The target was a bacterial HEPN domain-containing protein.

Target sequence: MNAIKDDLTKGWLIKAKRDLLSARQLAQGPAPLLDTAAYHCQQAGEKAIKGFLVFHDIRFEKTHDLDVLISQAAEIETGFLACRQAGRILTPLAVAFRYPGDYIEPELEEYQEAFSAAQEIYDFVTDLLPERLNA

Starting nanobody (VHH), numbered sequentially along the chain: EVQLLESGGGEVQPGGSLRLSCAASGFTFSSASMSWYRQAPGKQREWVSTIGKGGRTHYAESVKGRFTISRDNAKNTLYLQMSSLRAEDTAVYYCAANLYFKTTPDTRRYWGQGTLVTVKP

Here is the predicted structure of the unmutated complex.
């Protein structure tokens, strides 16, 4: 029982970390892909919160809306209310660059803001969970 | 068996400083994530700050830049250095530990009794 939950929780945190690493790689180099990098920032934040919710046996809907996920997490740990601004920055990035014609490329500063928001959420979650679950 | 005992509260003028302490016993302090919360009269208990096992710190926006959380693992003690205090910081401040037990399904959060901080108008 605990081993299965630990595996699921760690799985979400590993995926979140991989999204952060992907964002950083996509934003580097001579042809940065800032729209895709920003998408991965949103994914990292979403998956980190889902990892927290899985650890606490909270069922969550399939959603990219971080306000929904943050509100659920705040019922367990009210410190998640401090993550609402990060959630507002990230939530639009799940769909903002999905289709041709919807496209307004993020500036580097907009990407950097998204990465900082995602890192904030990831670090908060990992500091609240047992060390054995750190990715 | 887990015990958290806050101290260091008191009355202070606006702009003043206080240092809160939380003495911990009954668990492996260095393995716990530790937090401060506060509750003003008639309000919900609100999160103030967390310090992770590795020393990384997190703060509520309302206290960022004014409060500093720290820990001394050798003394099993959590600290909150408060400066530039304001009337809205008046509250009972609680120390909290998140402990994870293999035989229970979830996190157990343990609370101290609280220490009162009053910032006079």
């Amino acid at each position: 029982m605990n081993a299965i939950k630990d595996d699921l929780t760690k799985g979400w945190l590993i995926k979140a970390k991989r999204d952060l690493l992907s964002a950083r790689q996509l934003a580097q180099g001579p042809a940065p892909l800032l729209d895709t990098a920003a998408y991965h920032c949103q994914q990292a934040g979403e998956k980190a919160i889902k990892g927290f919710l899985v650890f606490h046996d909270i069922r969550f809907e399939k959603t990219h809306d971080l306000d929904v996920l943050i509100s659920q997490a705040a019922e367990i740990e009210t410190g998640f209310l401090a993550c609402r601004q990060a959630g507002r920055i990230l939530t639009p990035l799940a769909v903002a660059f999905r289709y041709p014609g919807d496209y307004i490329e993020p500036e580097l500063e907009e990407y950097q803001e998204a990465f900082s928001a995602a890192q904030e959420i990831y670090d908060f979650v990992t500091d609240l969970l047992p060390e054995r679950l750190n990715a | 068996e887990v015990q958290l005992l806050e101290s260091g509260g008191g009355e202070v003028q606006p702009g003043g400083s206080l240092r809160l302490s939380c003495a911990a016993s009954g668990f492996t302090f260095s393995s716990a994530s530790m937090s401060w919360y506060r509750q003003a009269p008639g309000k919900q208990r609100e999160w103030v700050s967390t310090i992770g096992k590795g020393g990384r710190t997190h703060y509520a926006e309302s206290v960022k830049g004014r409060f500093t959380i720290s820990r001394d693992n050798a003394k099993n003690t959590l600290y909150l250095q408060m400066s530039s205090l304001r009337a809205e910081d008046t509250a009972v401040y609680y120390c909290a530990a998140n402990l994870y037990f293999k035989t229970t399904p979830d996190t157990r959060r343990y609370w101290g009794q609280g220490t009162l901080v009053t910032v006079k108008p």

All structures and binding outcomes described here were predicted by computation, and none was measured in an assay.

## Round 1: positions 100 and 102

Together, the CDR3 mutations p.Tyr100Pro and p.Lys102Arg appeared to impair predicted binding relative to the starting design, which served as the reference. Binder Tyr100 had packed against target Phe55 and Pro130 and hydrogen-bonded to the backbone of target Leu128, whereas binder Lys102 only grazed target Asn2. The variant could not be placed confidently on the target. Losing the tyrosine contacts was a plausible cause, but the mutations were not tested separately.

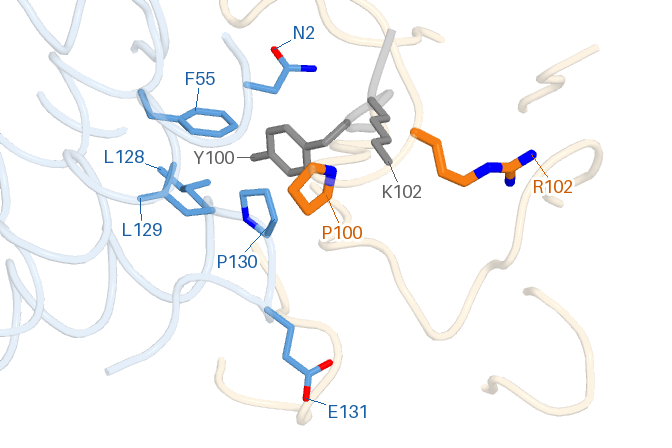
The mutations p.Tyr100Pro and p.Lys102Arg are overlaid on the reference pose near target Asn2, Phe55, Leu128 and Pro130, with old side chains gray, new ones orange and target residues blue. Here and below, any dashes link polar atoms that lie close in one sampled model; the text goes by what most predictions agree on, which may be fewer bonds.

## Round 2: positions 56 and 100

The predicted outcome of p.Arg56Asn with p.Tyr100Phe was a loss of binding. In the binder's CDR2, Arg56 had formed salt bridges with target Asp123 and Asp127 and a hydrogen bond with target Thr126. Asparagine lacked that charge and reach, while phenylalanine lacked the tyrosine hydroxyl. No reliable complex emerged to show which change mattered, and the pair was discarded.

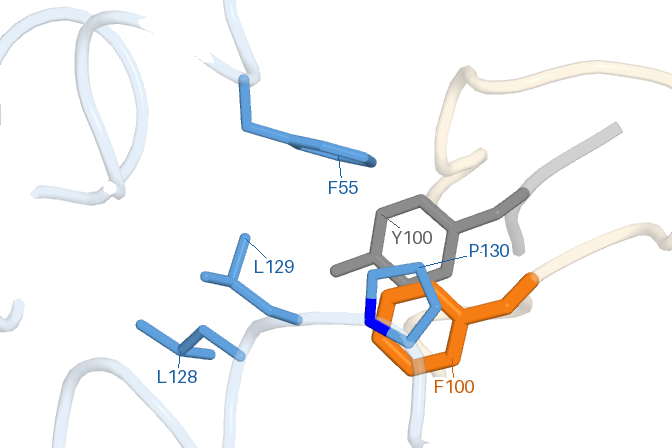
The mutation p.Tyr100Phe is shown beside target Phe55, Leu128, Leu129 and Pro130.

## Round 3: position 100

With p.Tyr100Val, the computed affinity of the binder fell, and the reference stood. The variant's placement was uncertain, but valine, although hydrophobic, was probably too short to cover target Phe55 and Pro130 as the aromatic ring had.

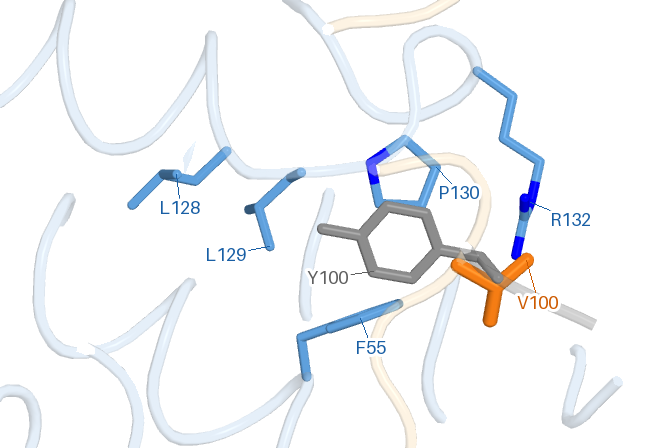
The mutation p.Tyr100Val is shown with target Phe55, Leu128, Pro130 and Arg132.

## Round 4: position 98

The CDR3 mutation p.Asn98Leu appeared beneficial to predicted binding and was carried into the reference. Asparagine had made only marginal contact with target Leu128, whereas leucine packed against it, suggesting that this hydrophobic side chain was better served by a nonpolar partner. Elsewhere, binder Pro105 gained packing against target Asn2, and binder Tyr100 lost its packing against target Phe55.

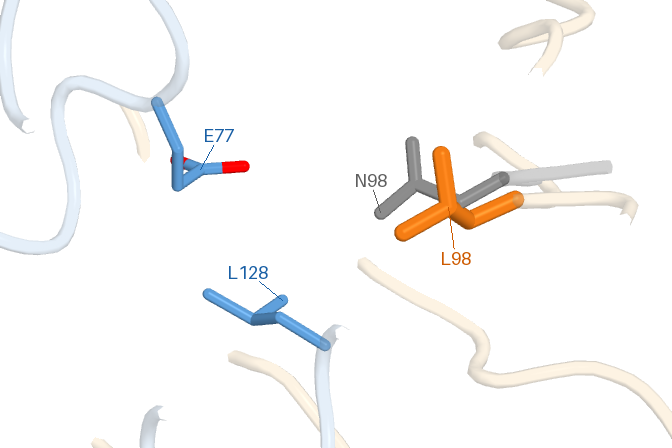
The mutation p.Asn98Leu is shown with target Glu77 and Leu128.

## Round 5: position 53

In CDR2, p.Lys53Ser appeared to improve modelled binding, and the variant became the reference. Lysine had rested against target Glu131, which the smaller serine scarcely reached. These contacts did not explain the gain, particularly as a positive charge had been removed from beside an acidic residue.

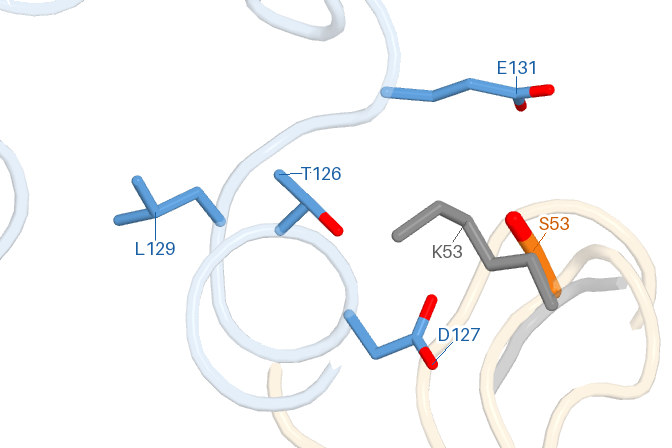
The mutation p.Lys53Ser is shown near target Thr126, Asp127, Leu129 and Glu131.

## Round 6: position 100

The computed outcome of p.Tyr100Phe alone was a gain in binding, and the mutation was retained. In the preceding reference, tyrosine had packed against target Phe55, Leu129 and Pro130 and hydrogen-bonded to the backbone of Leu128. Phenylalanine gave up that bond and the Phe55 contact, lying instead against target Leu128, Leu129 and Pro130. This nonpolar patch apparently suited a ring without a hydroxyl. The result also pointed to p.Arg56Asn as the likelier liability in round 2, although the background had since changed.

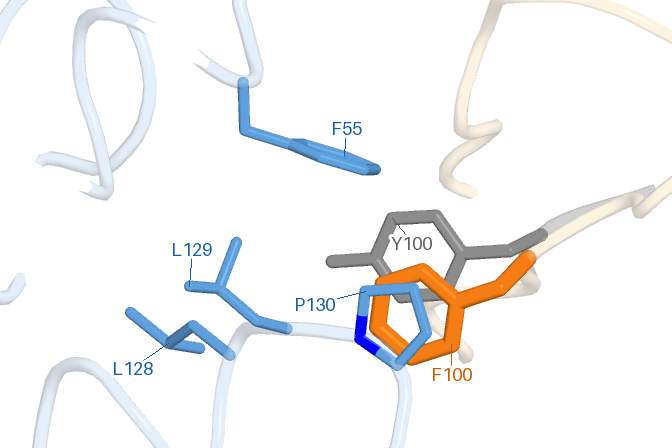
The mutation p.Tyr100Phe is shown with target Phe55, Leu128, Leu129 and Pro130.

## Round 7: position 58

With p.His58Trp in CDR2, the predicted affinity fell sharply, leaving the reference unchanged. Histidine had packed against Asp123 and Phe124 on a target helix and hydrogen-bonded to target Asp127. No dependable binding mode was found for the variant. The larger indole may have been unable to fit against the helix while preserving that bond.

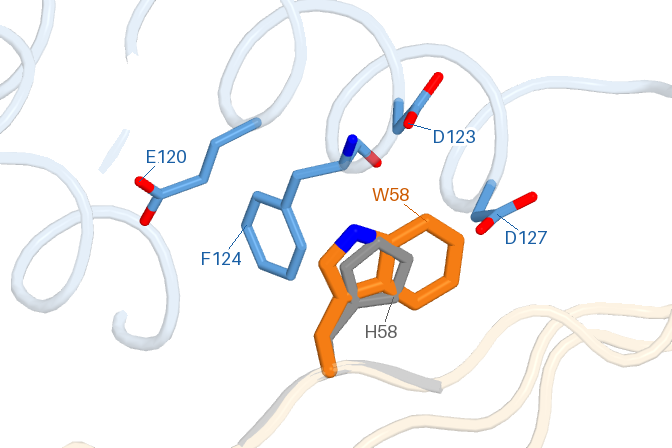
The mutation p.His58Trp is overlaid on the reference pose beside target Glu120, Asp123, Phe124 and Asp127.

## Round 8: position 52

The CDR2 mutation p.Gly52Arg appeared highly detrimental to modelled binding and was not kept. Glycine had only brushed target Asp127. Although arginine could in principle pair with that carboxylate, the variant had no well-defined position on the target. A likely reading was that the site offered too little room for a long side chain.

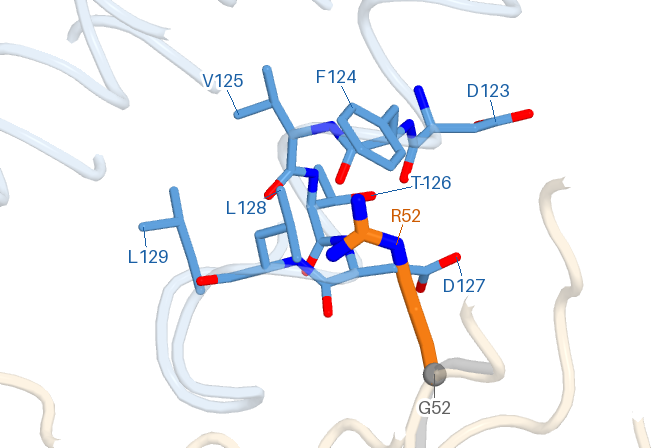
The mutation p.Gly52Arg is overlaid on the reference pose against target residues Asp123 to Leu129.

## Round 9: positions 52 and 98

Combining p.Gly52Gln with p.Leu98Phe appeared to impair predicted binding severely, and neither was retained. The new contacts could not be assigned with confidence. Glutamine may have crowded target Asp127, as proposed for arginine, or the rigid phenylalanine ring may have fitted target Leu128 less well than leucine did. Either or both could have caused the loss.

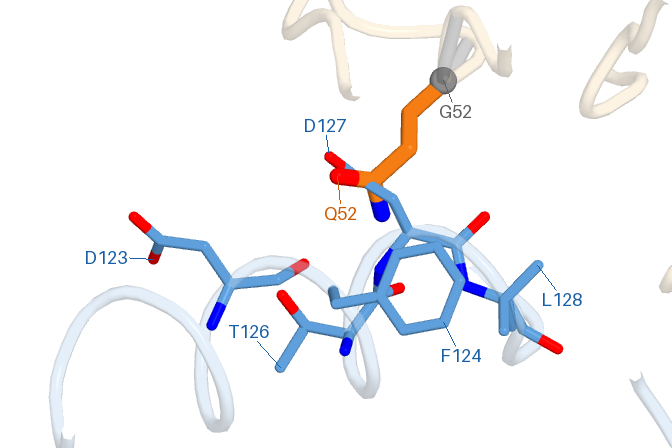
The mutation p.Gly52Gln is overlaid on the reference pose near target Phe124, Asp127 and Leu128.

## Round 10: positions 56 and 102

The modelled outcome of p.Arg56Lys with p.Lys102Gln was a large loss of binding, so the reference stood. No trustworthy complex was obtained. Lysine kept the charge at binder position 56 but lacked the broad guanidinium group suited to engaging target Asp123, Thr126 and Asp127 together. Binder Lys102 had been linked to target Asn2 by a backbone hydrogen bond. The arginine network seemed the more vulnerable, but this pair could not establish that.

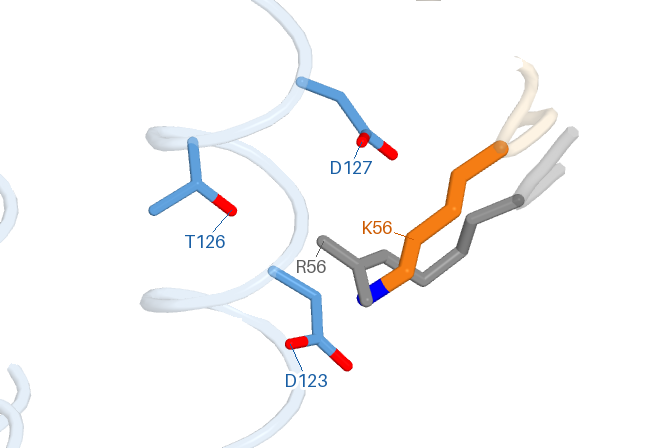
The mutation p.Arg56Lys is shown with target Asp123, Thr126 and Asp127.

## Round 11: positions 56 and 100

With p.Arg56Gln and p.Phe100Glu, the expected affinity fell steeply, and both were dropped. Glutamine could not replace the salt bridges to target Asp123 and Asp127, while glutamate introduced a charge where phenylalanine had met target Leu128, Leu129 and Pro130. Both changes were plausibly harmful, although the variant's structure on the target remained unresolved.

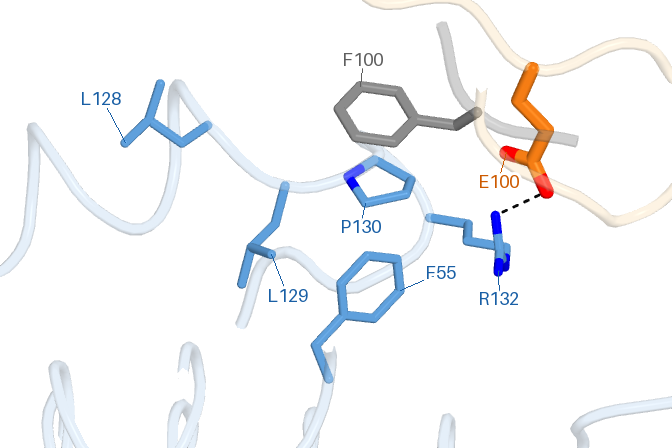
The mutation p.Phe100Glu is shown near target Phe55, Leu128, Pro130 and Arg132.

## Round 12: position 100

The mutation p.Phe100Ser appeared strongly detrimental to computed binding and was set aside. The binder shifted on the target, and serine hydrogen-bonded to target Arg132 in place of the ring's packing against Leu128, Leu129 and Pro130. The new polar contact apparently could not compensate for uncovering this hydrophobic surface.

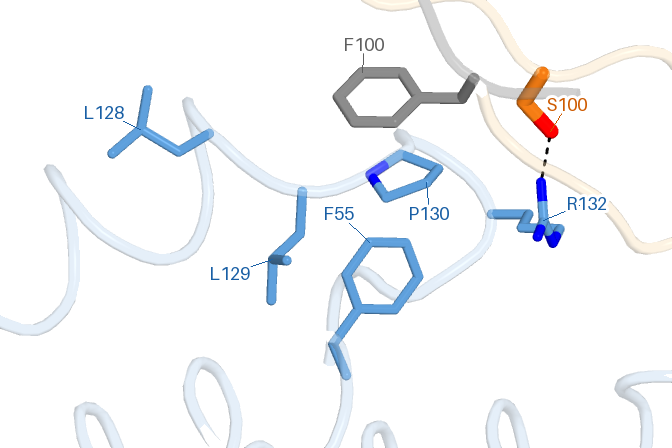
The mutation p.Phe100Ser is shown with target Leu128, Leu129, Pro130 and Arg132.

## Round 13: positions 98 and 100

Jointly, p.Leu98Val and p.Phe100Ile appeared to impair modelled binding greatly, and the reference was kept. Both preserved hydrophobicity but put smaller, β-branched side chains where the binder had packed around target Leu128. The variant could not be positioned reliably. Shape and reach therefore seemed to matter as well as nonpolar character, though neither mutation was isolated.

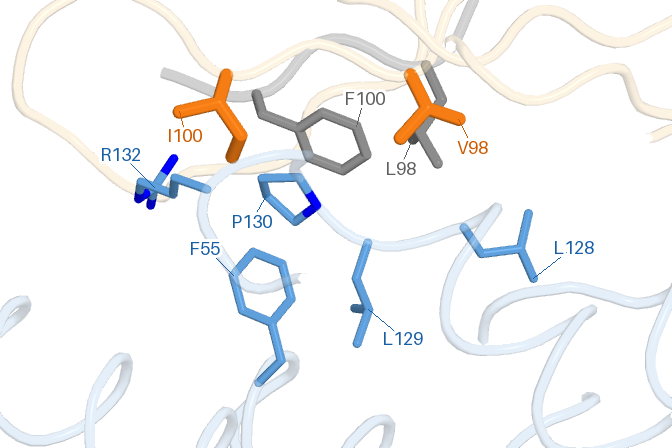
The mutations p.Leu98Val and p.Phe100Ile are shown with target Phe55, Leu128, Leu129 and Pro130.

## Round 14: position 58

The predicted outcome of p.His58Ile was a large loss of binding, and the mutation was rejected. The variant's contacts were uncertain, but an isoleucine side chain could not reproduce histidine's hydrogen bond to target Asp127. Taken with the tryptophan result, this suggested a preference for a compact, polar ring.

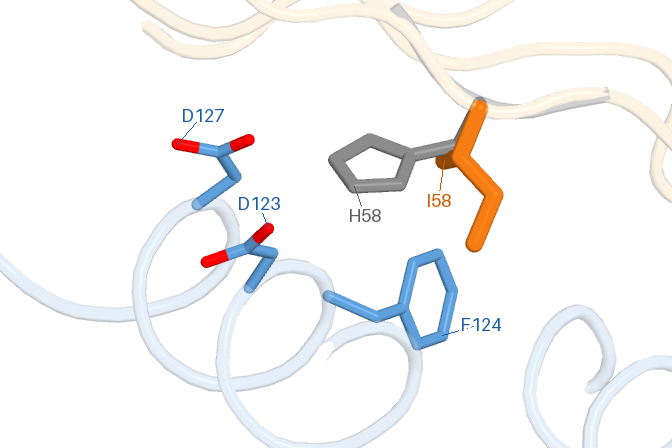
The mutation p.His58Ile is overlaid on the reference pose beside target Asp123, Phe124 and Asp127.

## Round 15: position 56

With p.Arg56Ser, the computed affinity fell far below that of the reference, which was retained. No convincing complex was predicted. Short and neutral, serine presumably could not replace the network with target Asp123, Thr126 and Asp127. This round isolated the importance of binder Arg56, previously changed only alongside other residues.

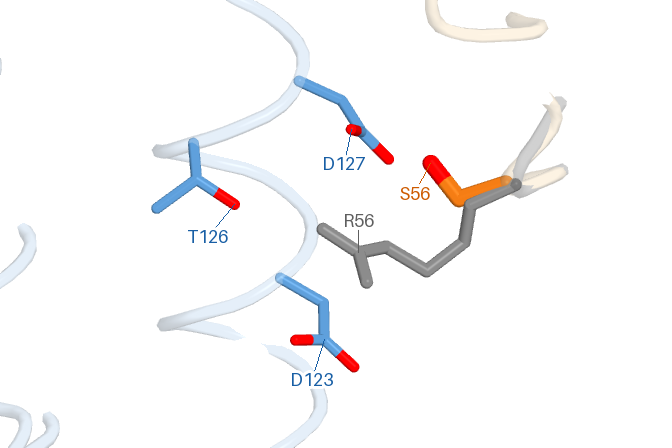
The mutation p.Arg56Ser is overlaid on the reference pose near target Asp123, Thr126 and Asp127.

## Round 16: position 100

The mutation p.Phe100Arg appeared severely detrimental to predicted binding and was not adopted. The binding mode was left in doubt, but a flexible, charged side chain was probably a poor substitute for the ring against target Leu128, Leu129 and Pro130. Size alone did not seem sufficient here.

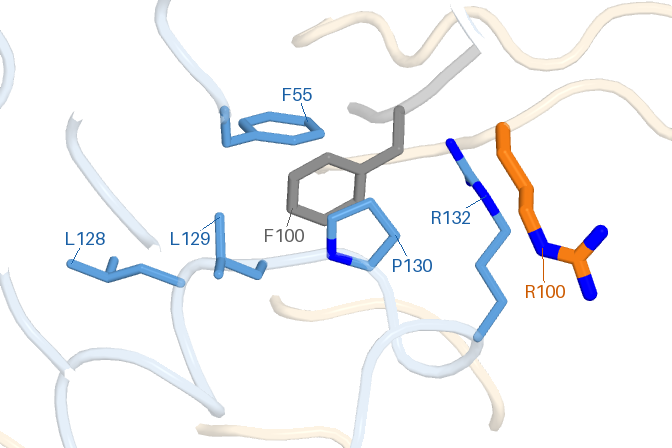
The mutation p.Phe100Arg is shown beside target Phe55, Leu128, Pro130 and Arg132.

## Round 17: positions 33 and 105

Together, p.Ser33Pro in CDR1 and p.Pro105Ser in CDR3 appeared to improve predicted binding, and both entered the reference. Binder Ser33 had hydrogen-bonded to the backbone of target Asp127, a residue that proline only grazed. Binder Pro105 had lightly touched target Asn2 and Lys5, whereas serine packed against target Lys5 and Phe55. Removing proline may have let CDR3 settle closer, and adding it may have stiffened CDR1, but neither mutation could be credited alone.

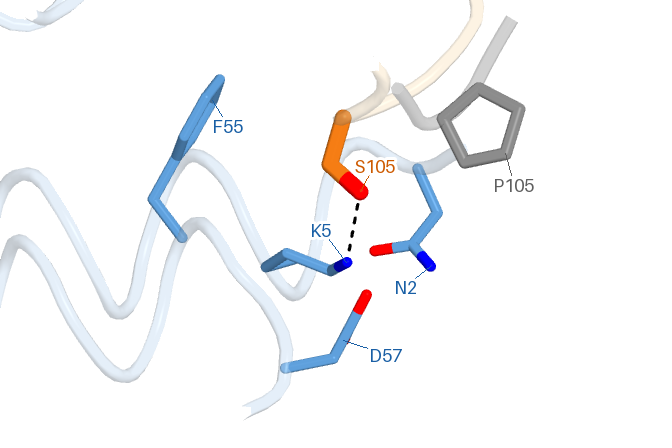
The mutation p.Pro105Ser is shown with target Asn2, Lys5, Phe55 and Asp57.

## The resulting design and the target's preferences

The best design carried p.Ser33Pro, p.Lys53Ser, p.Asn98Leu, p.Tyr100Phe and p.Pro105Ser. It ranked far above the starting nanobody in predicted binding, and its interface was modelled with confidence.

Final sequence: EVQLLESGGGEVQPGGSLRLSCAASGFTFSSAPMSWYRQAPGKQREWVSTIGSGGRTHYAESVKGRFTISRDNAKNTLYLQMSSLRAEDTAVYYCAALLFFKTTSDTRRYWGQGTLVTVKP

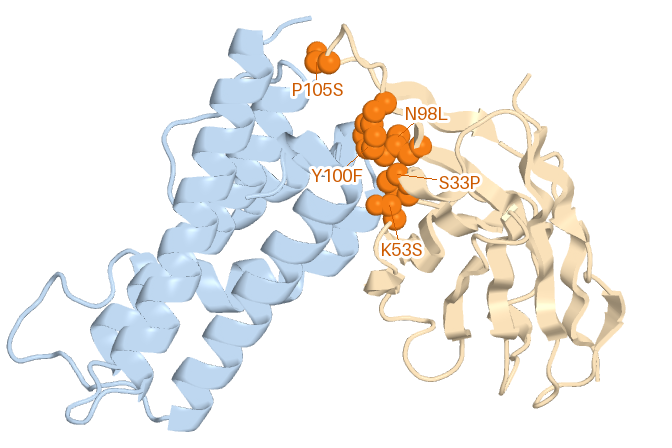
The whole final complex is shown with the target in pale blue, the binder in pale orange and the side chains that differ from the start as orange spheres.

The predictions favored a binder that matched an acidic stretch of target helix and the hydrophobic patch following it. At the helix, they favored Arg56 for its salt bridges to target Asp123 and Asp127, and His58 for packing against target Phe124 while hydrogen-bonding to Asp127. Small residues were preferred nearby, namely binder Gly52 and Ser53, the latter hydrogen-bonded to target Glu131 in the final model. At the patch, they favored leucine at position 98 against target Leu128 and an aromatic ring at position 100, preferably phenylalanine, across target Leu128 to Pro130. Binder Pro33 and Ser105 were favored as a pair.

Other contacts supported the final model but were never varied. Binder Tyr37 and Arg109 engaged target Glu77, and framework Trp47 packed against target Gly79, Ala82 and Phe124. Binder Thr103 formed a backbone hydrogen bond with target Met1, and binder Thr107 lay against target Phe55.

The predictions argued against replacing Arg56 or His58, adding a long side chain at position 52, or placing a small or charged residue at position 100.